Scientist: The target is a STAS/SEC14 domain-containing protein from Flavobacteriaceae, with this sequence: MRDKLTFEFGEVSIFENYIIVVMNEGIIVEPKYNDDLIEMRDTYFYDRPFGYISHRKNSYSVDPKIYFETSKIFNLVAFAIVSVNEINIDNSNLEQKFLKQPIKKFTSLPEAVEWIESLV

The starting design is an 87-residue minibinder: GKKRIKELQAQLLALAKKLGPIMERGVRAVFKFIEEAPEEVNAELAKALLADQLSAFPPFNPDEQKIAKKMIELVGELGEEVEEENN

Structure prediction before any mutation:
Amino acid sequence: MRDKLTFEFGEVSIFENYIIVVMNEGIIVEPKYNDDLIEMRDTYFYDRPFGYISHRKNSYSVDPKIYFETSKIFNLVAFAIVSVNEINIDNSNLEQKFLKQPIKKFTSLPEAVEWIESLV
Amino acid sequence: GKKRIKELQAQLLALAKKLGPIMERGVRAVFKFIEEAPEEVNAELAKALLADQLSAFPPFNPDEQKIAKKMIELVGELGEEVEEENN
């Protein structure tokens, strides 16, 4: 881990080629938070490719419009969701209708990191 | 029709309420997306939107899992109904 940032929405852990995002309990994830993400990208990654790992440890609400804004980040190359919630919904590929980047769901953080690093 | 859509939404909200206010807010955000972009909606997309919301929660106990699975079934029906109304 190279750095750790705290935002209104949660914490972002910065690694060489990816970030791990943990949203705060009870937050509403909204498109406006992408401004913070872009600022982080400009500081730590610049124009280098990086991956985004959503590590879902808390309960929060998601505004689906967030995915359209996240998709516009030109050097974000892959999106991983890590959730230990085992509701087995094999249609997770439908988030791909919002994102231009490949997206994949995992129950294990190490597996998500391995997948992300294979794409950066 | 529109009557069936309202019935499905009411059933989904009743189930979401059993999972708590954070889930209810998430389900309402899904409904708002569907209302604002009905031309994008089918059963598959509706299920994905709800699945994403469900994955933003810690593991469910067995009773909660039954509720979540029913919610996925109903939101698929909602997506089908919205698709039919839009076509």

Where do they meet?

Colleague: The binder's helix 2 lies against target G26, I28 and the stretch from S59 to K65. Helix 3 reaches target R56, Y67, L94 and F98, the following loop runs between target S59 and N85, and helix 4 meets target I87 and I89. All the structures and binding effects we discuss are predicted by computation, not measured.

Scientist: What does F57W do in the loop after the binder's helix 3?

Colleague: Computed binding goes down, so the start remains the running best. Phenylalanine rests against target S59, and its backbone hydrogen-bonds to target N85. Tryptophan instead lies against target K57, N58 and V84, with its backbone bonded to S59. Some contacts form elsewhere, but binder I22, Q53 and S55 lose hydrogen bonds to target S61, Y60 and R56, respectively. The larger ring appears to disturb the surrounding polar network.

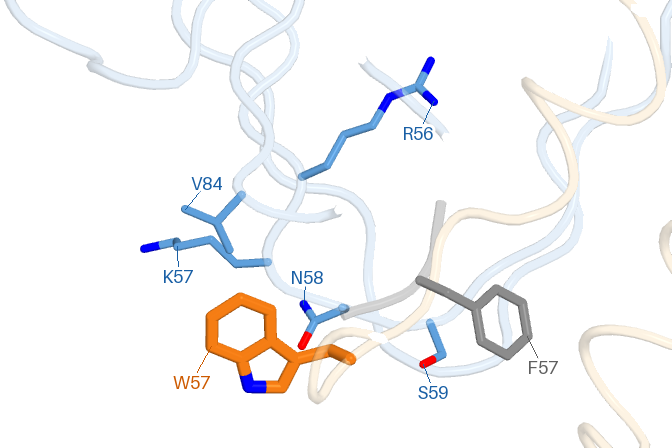
F57W, with the old binder laid onto the new pose, the old side chain in gray, the new one in orange, and target residues including K57, N58, S59 and V84 in blue. Dashes in these pictures mark polar contacts in a single prediction; the text goes by what most predictions agree on, which may be fewer bonds.

Scientist: And A48R, in helix 3?

Colleague: It is predicted to weaken binding and is set aside. Alanine sits against target L94, whereas arginine only grazes target I89, N93, L94 and E95. A long, charged chain may fit poorly beside that leucine, even though binder E40 gains a salt bridge to target K97.

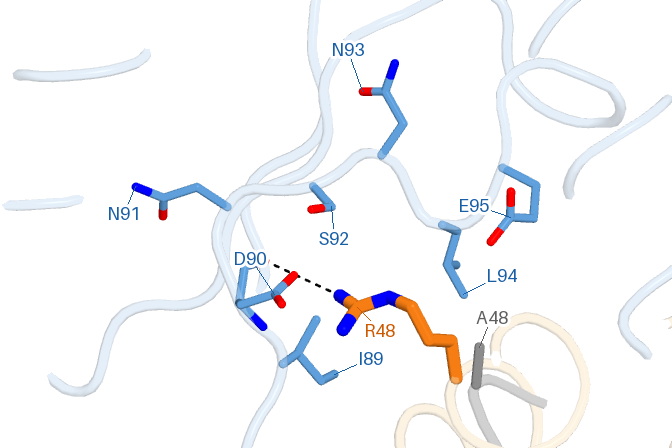
A48R beside target I89, N93, L94 and E95.

Scientist: How does A29L fare in helix 2?

Colleague: The modelled interaction gets stronger, and this variant becomes the running best. Alanine hardly reaches target V62, D63 and P64, while leucine settles against V62 and D63. Binder R25 also gains a hydrogen bond to target S61. The longer side chain probably fills space that alanine leaves empty.

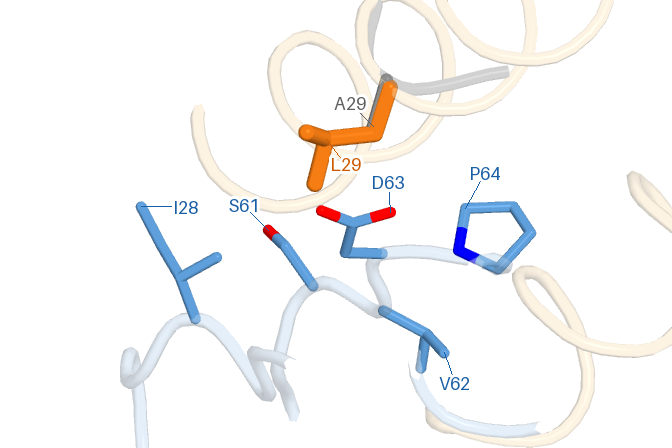
A29L with target S61, V62, D63 and P64.

Scientist: With L29 in place, what about A56W, just after helix 3?

Colleague: Predicted binding is sharply reduced, so alanine stays. It nestles against target Y60, and their backbones share a hydrogen bond. Tryptophan touches target R56, Y60 and V62 but loses that bond, and binder F60 no longer rests on target N85. The bulky ring likely prevents the backbones from pairing.

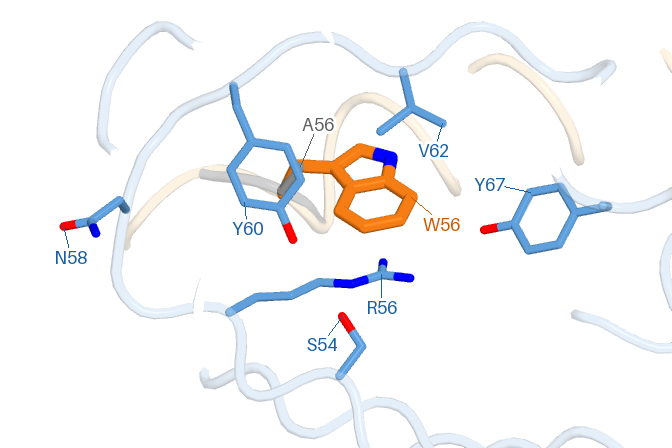
A56W among target R56, Y60, V62 and Y67.

Scientist: What happens with F33I in helix 2?

Colleague: This change is predicted to destabilize the complex and is dropped. Phenylalanine contacts target P64, F68 and F98; isoleucine contacts P64 and K65. Binder L45 also loses its contact with target F98. Poorer coverage of this aromatic patch may contribute, though that is only an inference.

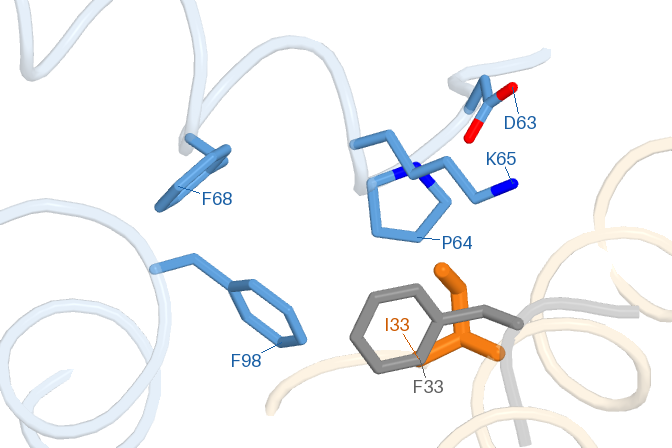
F33I near target P64, K65, F68 and F98.

Scientist: Back in the loop, what does P58K do?

Colleague: Computed binding goes up, and K58 joins L29 in the running best. Proline leans on target S59 and bonds through its backbone to target N85. Lysine keeps the N85 bond and adds a backbone hydrogen bond to S59. Unlike proline, lysine has a backbone NH to donate, which could explain the gain. Elsewhere, binder E40 forms a salt bridge with target K97, and binder L45 and K47 pick up target N93 and I89, so the benefit may be spread out.

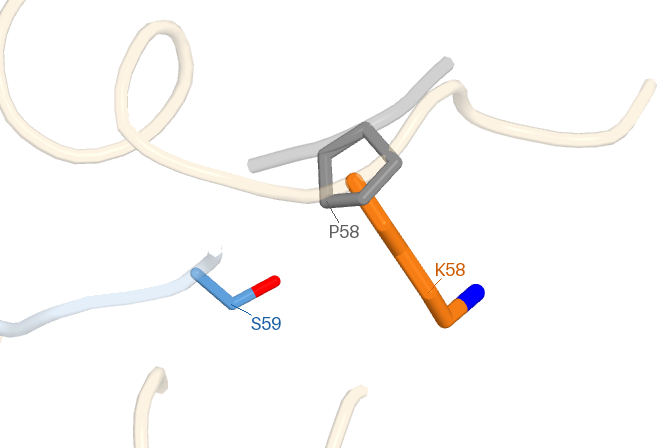
P58K next to target S59.

Scientist: On that background, how does F33V compare?

Colleague: Predicted binding is essentially unchanged, and F33 is retained. Here phenylalanine touches target P64 and F98, while valine reaches only P64. Losing the ring's contact with F98 is therefore not always costly. The backgrounds differ, but the contacts do not explain why valine is tolerated when isoleucine is not.

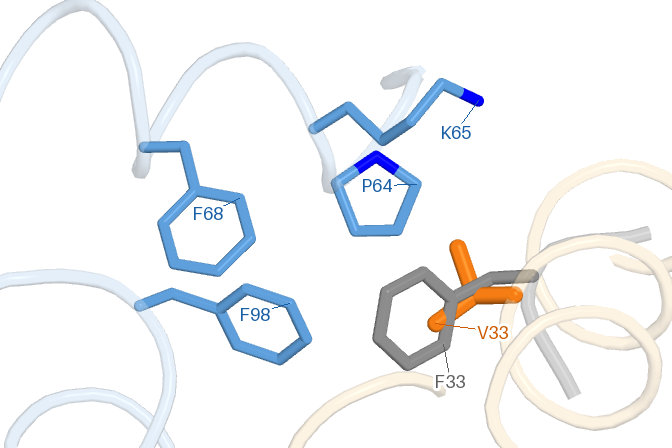
F33V with target P64, K65, F68 and F98.

Scientist: What about A48H in helix 3?

Colleague: The modelled interaction holds about steady, so alanine remains. Histidine gives up the contact with target L94 and only brushes target N91 and E95, while binder L45 loses target N93. Since arginine also loosens the L94 contact, its penalty may owe more to its length or charge.

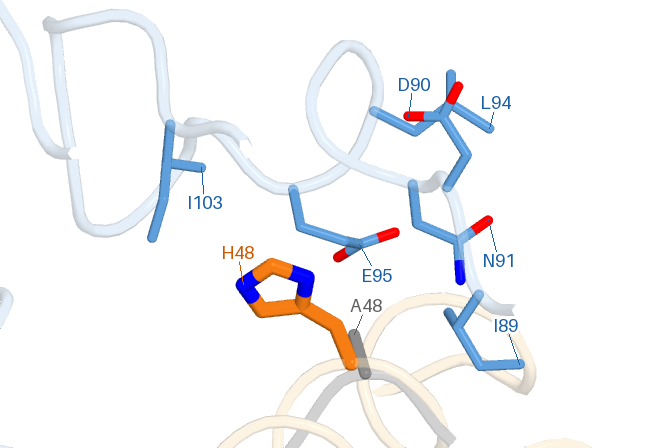
A48H near target N91, L94 and E95.

Scientist: Further along that helix, what comes of Q53V?

Colleague: Computed binding goes down steeply, and the change is rejected. Glutamine's side chain hydrogen-bonds to the backbone of target Y60 and V62. Valine is shorter, has no polar group, and scarcely reaches V62. A new salt bridge from binder K58 to target E25 does not compensate, suggesting that this stretch of target backbone needs a polar partner.

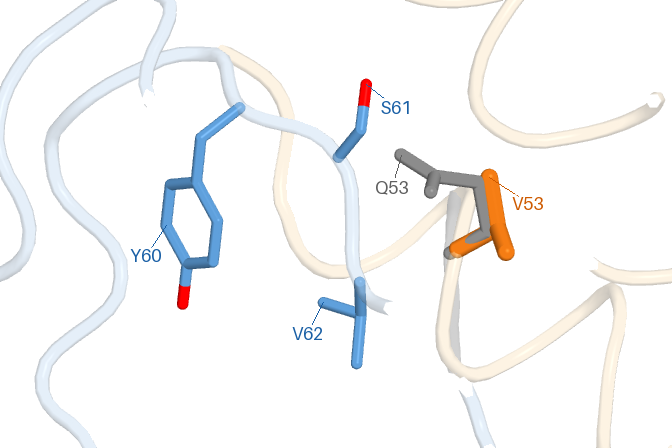
Q53V beside target Y60, S61 and V62.

Scientist: And E44I, early in helix 3?

Colleague: It leaves predicted binding about where it is and is not adopted. In the running best, glutamate only skims target N93, and isoleucine finds no lasting contact. The salt bridge between binder E36 and target K65 also disappears, without evident cost.

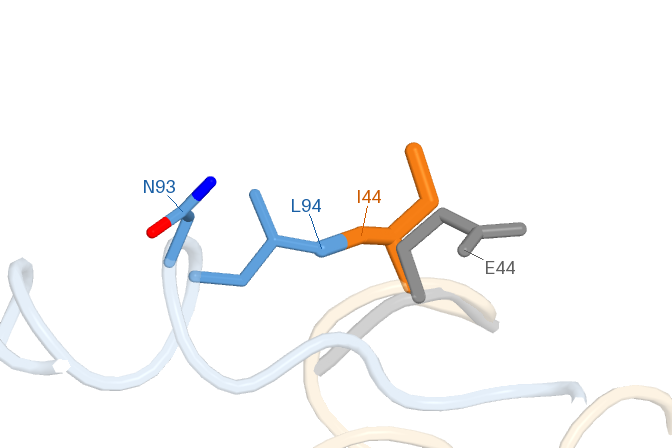
E44I with target N93 and L94.

Scientist: Moving to helix 4, what does I72V do?

Colleague: Computed binding hardly moves, and I72 stays. Isoleucine lies against target I87 and I89, while the shorter valine makes only glancing contact with them. Close packing from this position seems to contribute little.

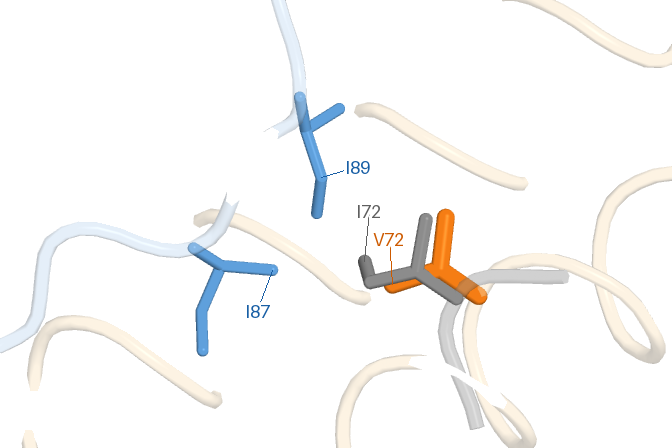
I72V opposite target I87 and I89.

Scientist: How does the loop respond to K58Q?

Colleague: The modelled interaction gets weaker, so lysine is kept. Glutamine preserves the backbone hydrogen bond to target S59 but loses the one to target N85, and binder K47 slips off target I89. A backbone NH alone is apparently insufficient. Lysine may favor a loop shape that bonds to S59 and N85 together, which neither proline nor glutamine does.

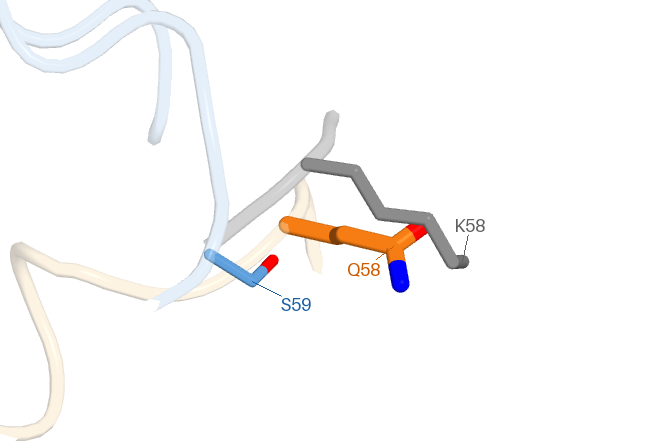
K58Q alongside target S59.

Scientist: What about A56K in the same loop?

Colleague: It is predicted to destabilize the complex severely and is discarded. Lysine keeps alanine's packing and backbone bond with target Y60, and adds contact with target R56 and V62, a hydrogen bond to Y67 and a salt bridge to E95. However, its positive charge sits close to target R56, and binder R25, F33 and E40 lose contacts with target S61, F98 and K97. Since tryptophan is also costly here, crowding is a plausible shared cause, perhaps compounded by repulsion.

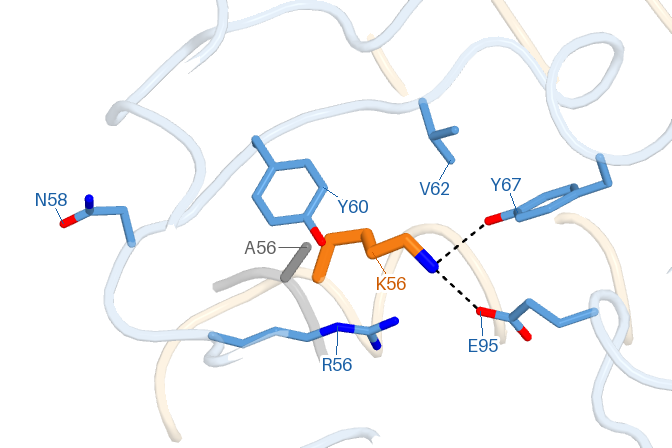
A56K among target R56, Y60, V62, Y67 and E95.

Scientist: What is the effect of Q65R in helix 4?

Colleague: Predicted binding is much the same, and the running best stands. Glutamine lightly touches target E86 and I87, whereas arginine hydrogen-bonds to the backbone of E86. Meanwhile, binder F57 loses its contact with target S59. These effects may cancel, or each may be minor.

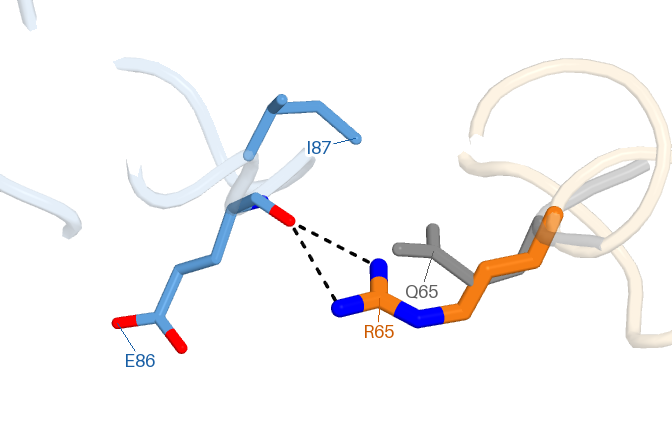
Q65R beside target E86 and I87.

Scientist: And P62E, also in helix 4?

Colleague: The modelled interaction is about as strong as before, so proline stays. Neither residue has a persistent contact with the target. Binder L29 and D52 gain contacts with target S61 and L94, but these bring no clear benefit.

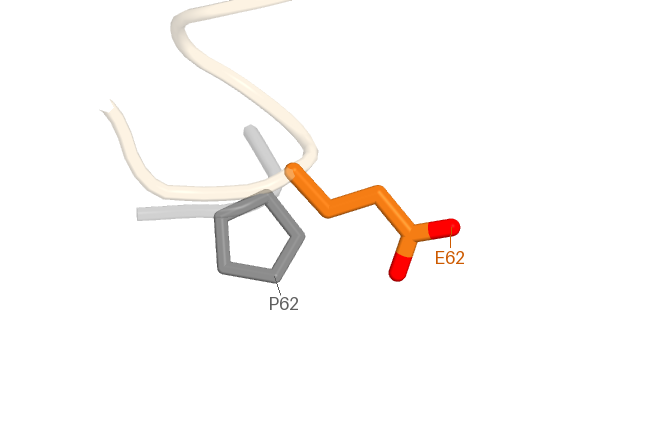
P62E on the binder, with no target residue close enough to be drawn.

Scientist: How does A56S fare in the loop?

Colleague: Predicted binding is reduced, though less than with tryptophan or lysine, and alanine is kept. Serine preserves the packing and backbone bond with target Y60 and adds a hydrogen bond to target R56. Yet binder E36, L45 and K47 lose their contacts with target K65, N93 and I89. Even an added hydroxyl may shift how the binder sits, consistent with a tight space best suited to a methyl group.

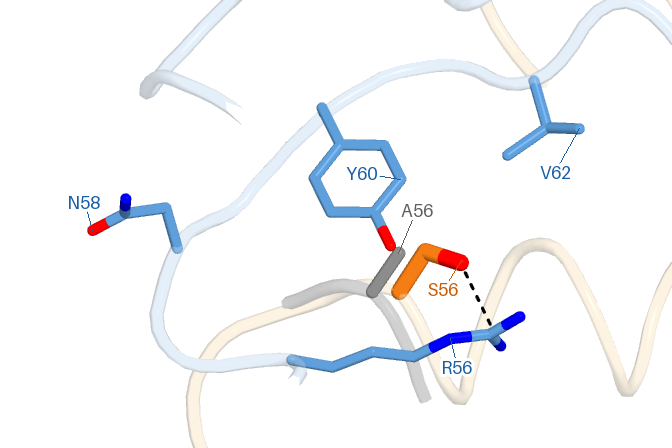
A56S with target R56, N58, Y60 and V62.

Scientist: What does D52W do in helix 3?

Colleague: Computed binding stays roughly level, and the change is not carried forward. Aspartate forms a salt bridge with target R56 and a hydrogen bond to target Y67. Tryptophan gives those up but keeps the backbone bond to R56 and the packing against Y67. It also reaches target I81, I89, L94, L99 and I103 and hydrogen-bonds to target N91. Other contacts rearrange, with binder L49 leaving target P64, for example. The new hydrophobic packing plausibly offsets the losses.

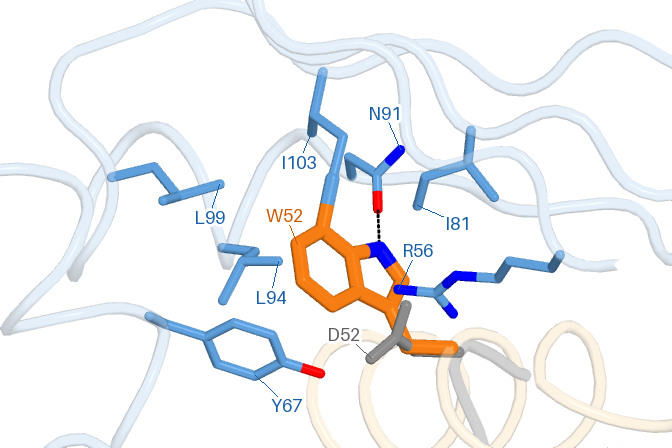
D52W among target R56, Y67, I81, N91, L94, L99 and I103.

Scientist: Which design comes out best overall?

Colleague: The variant carrying A29L and P58K, whose predicted binding is greatly improved over the start and whose interface is modelled with confidence. Its sequence is: GKKRIKELQAQLLALAKKLGPIMERGVRLVFKFIEEAPEEVNAELAKALLADQLSAFKPFNPDEQKIAKKMIELVGELGEEVEEENN

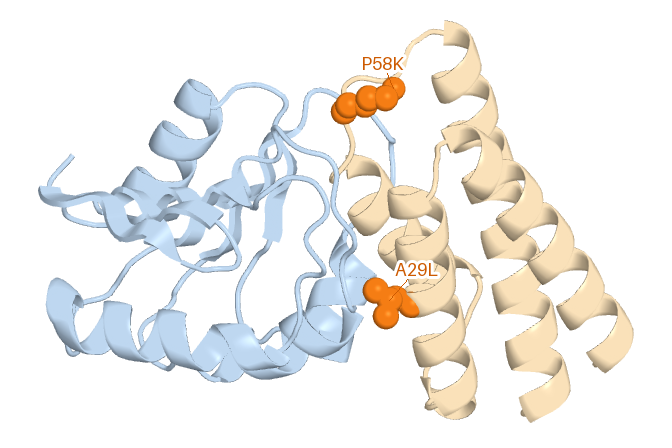
The whole final complex, with the target in pale blue, the binder in pale orange, and the changed side chains L29 and K58 as orange spheres.

Scientist: So what does this target want from a binder?

Colleague: Above all, the predictions favor a close, hydrogen-bonded fit along target S59 to V62. That means glutamine at binder position 53 to reach the backbone of target Y60 and V62, and alanine at binder position 56, where the backbones pair. They favor phenylalanine over tryptophan at binder position 57, and lysine at 58, whose backbone links target S59 and N85. On the binder's helices, they favor leucine at 29 to reach target D63, and support keeping phenylalanine at 33 against target P64 and F98 and alanine at 48 against target L94.

There is more freedom at binder position 52, where either aspartate's polar bonds or tryptophan's packing serves. Valine at 33, histidine at 48 and the changes tried at 44, 62, 65 and 72 also leave computed binding about the same. The predictions argue most strongly against a bulky side chain at binder position 56 or valine at 53, and also against serine at 56, isoleucine at 33, arginine at 48 and glutamine at 58. They favor preserving the fit of the loop and its neighbors over simply adding contacts.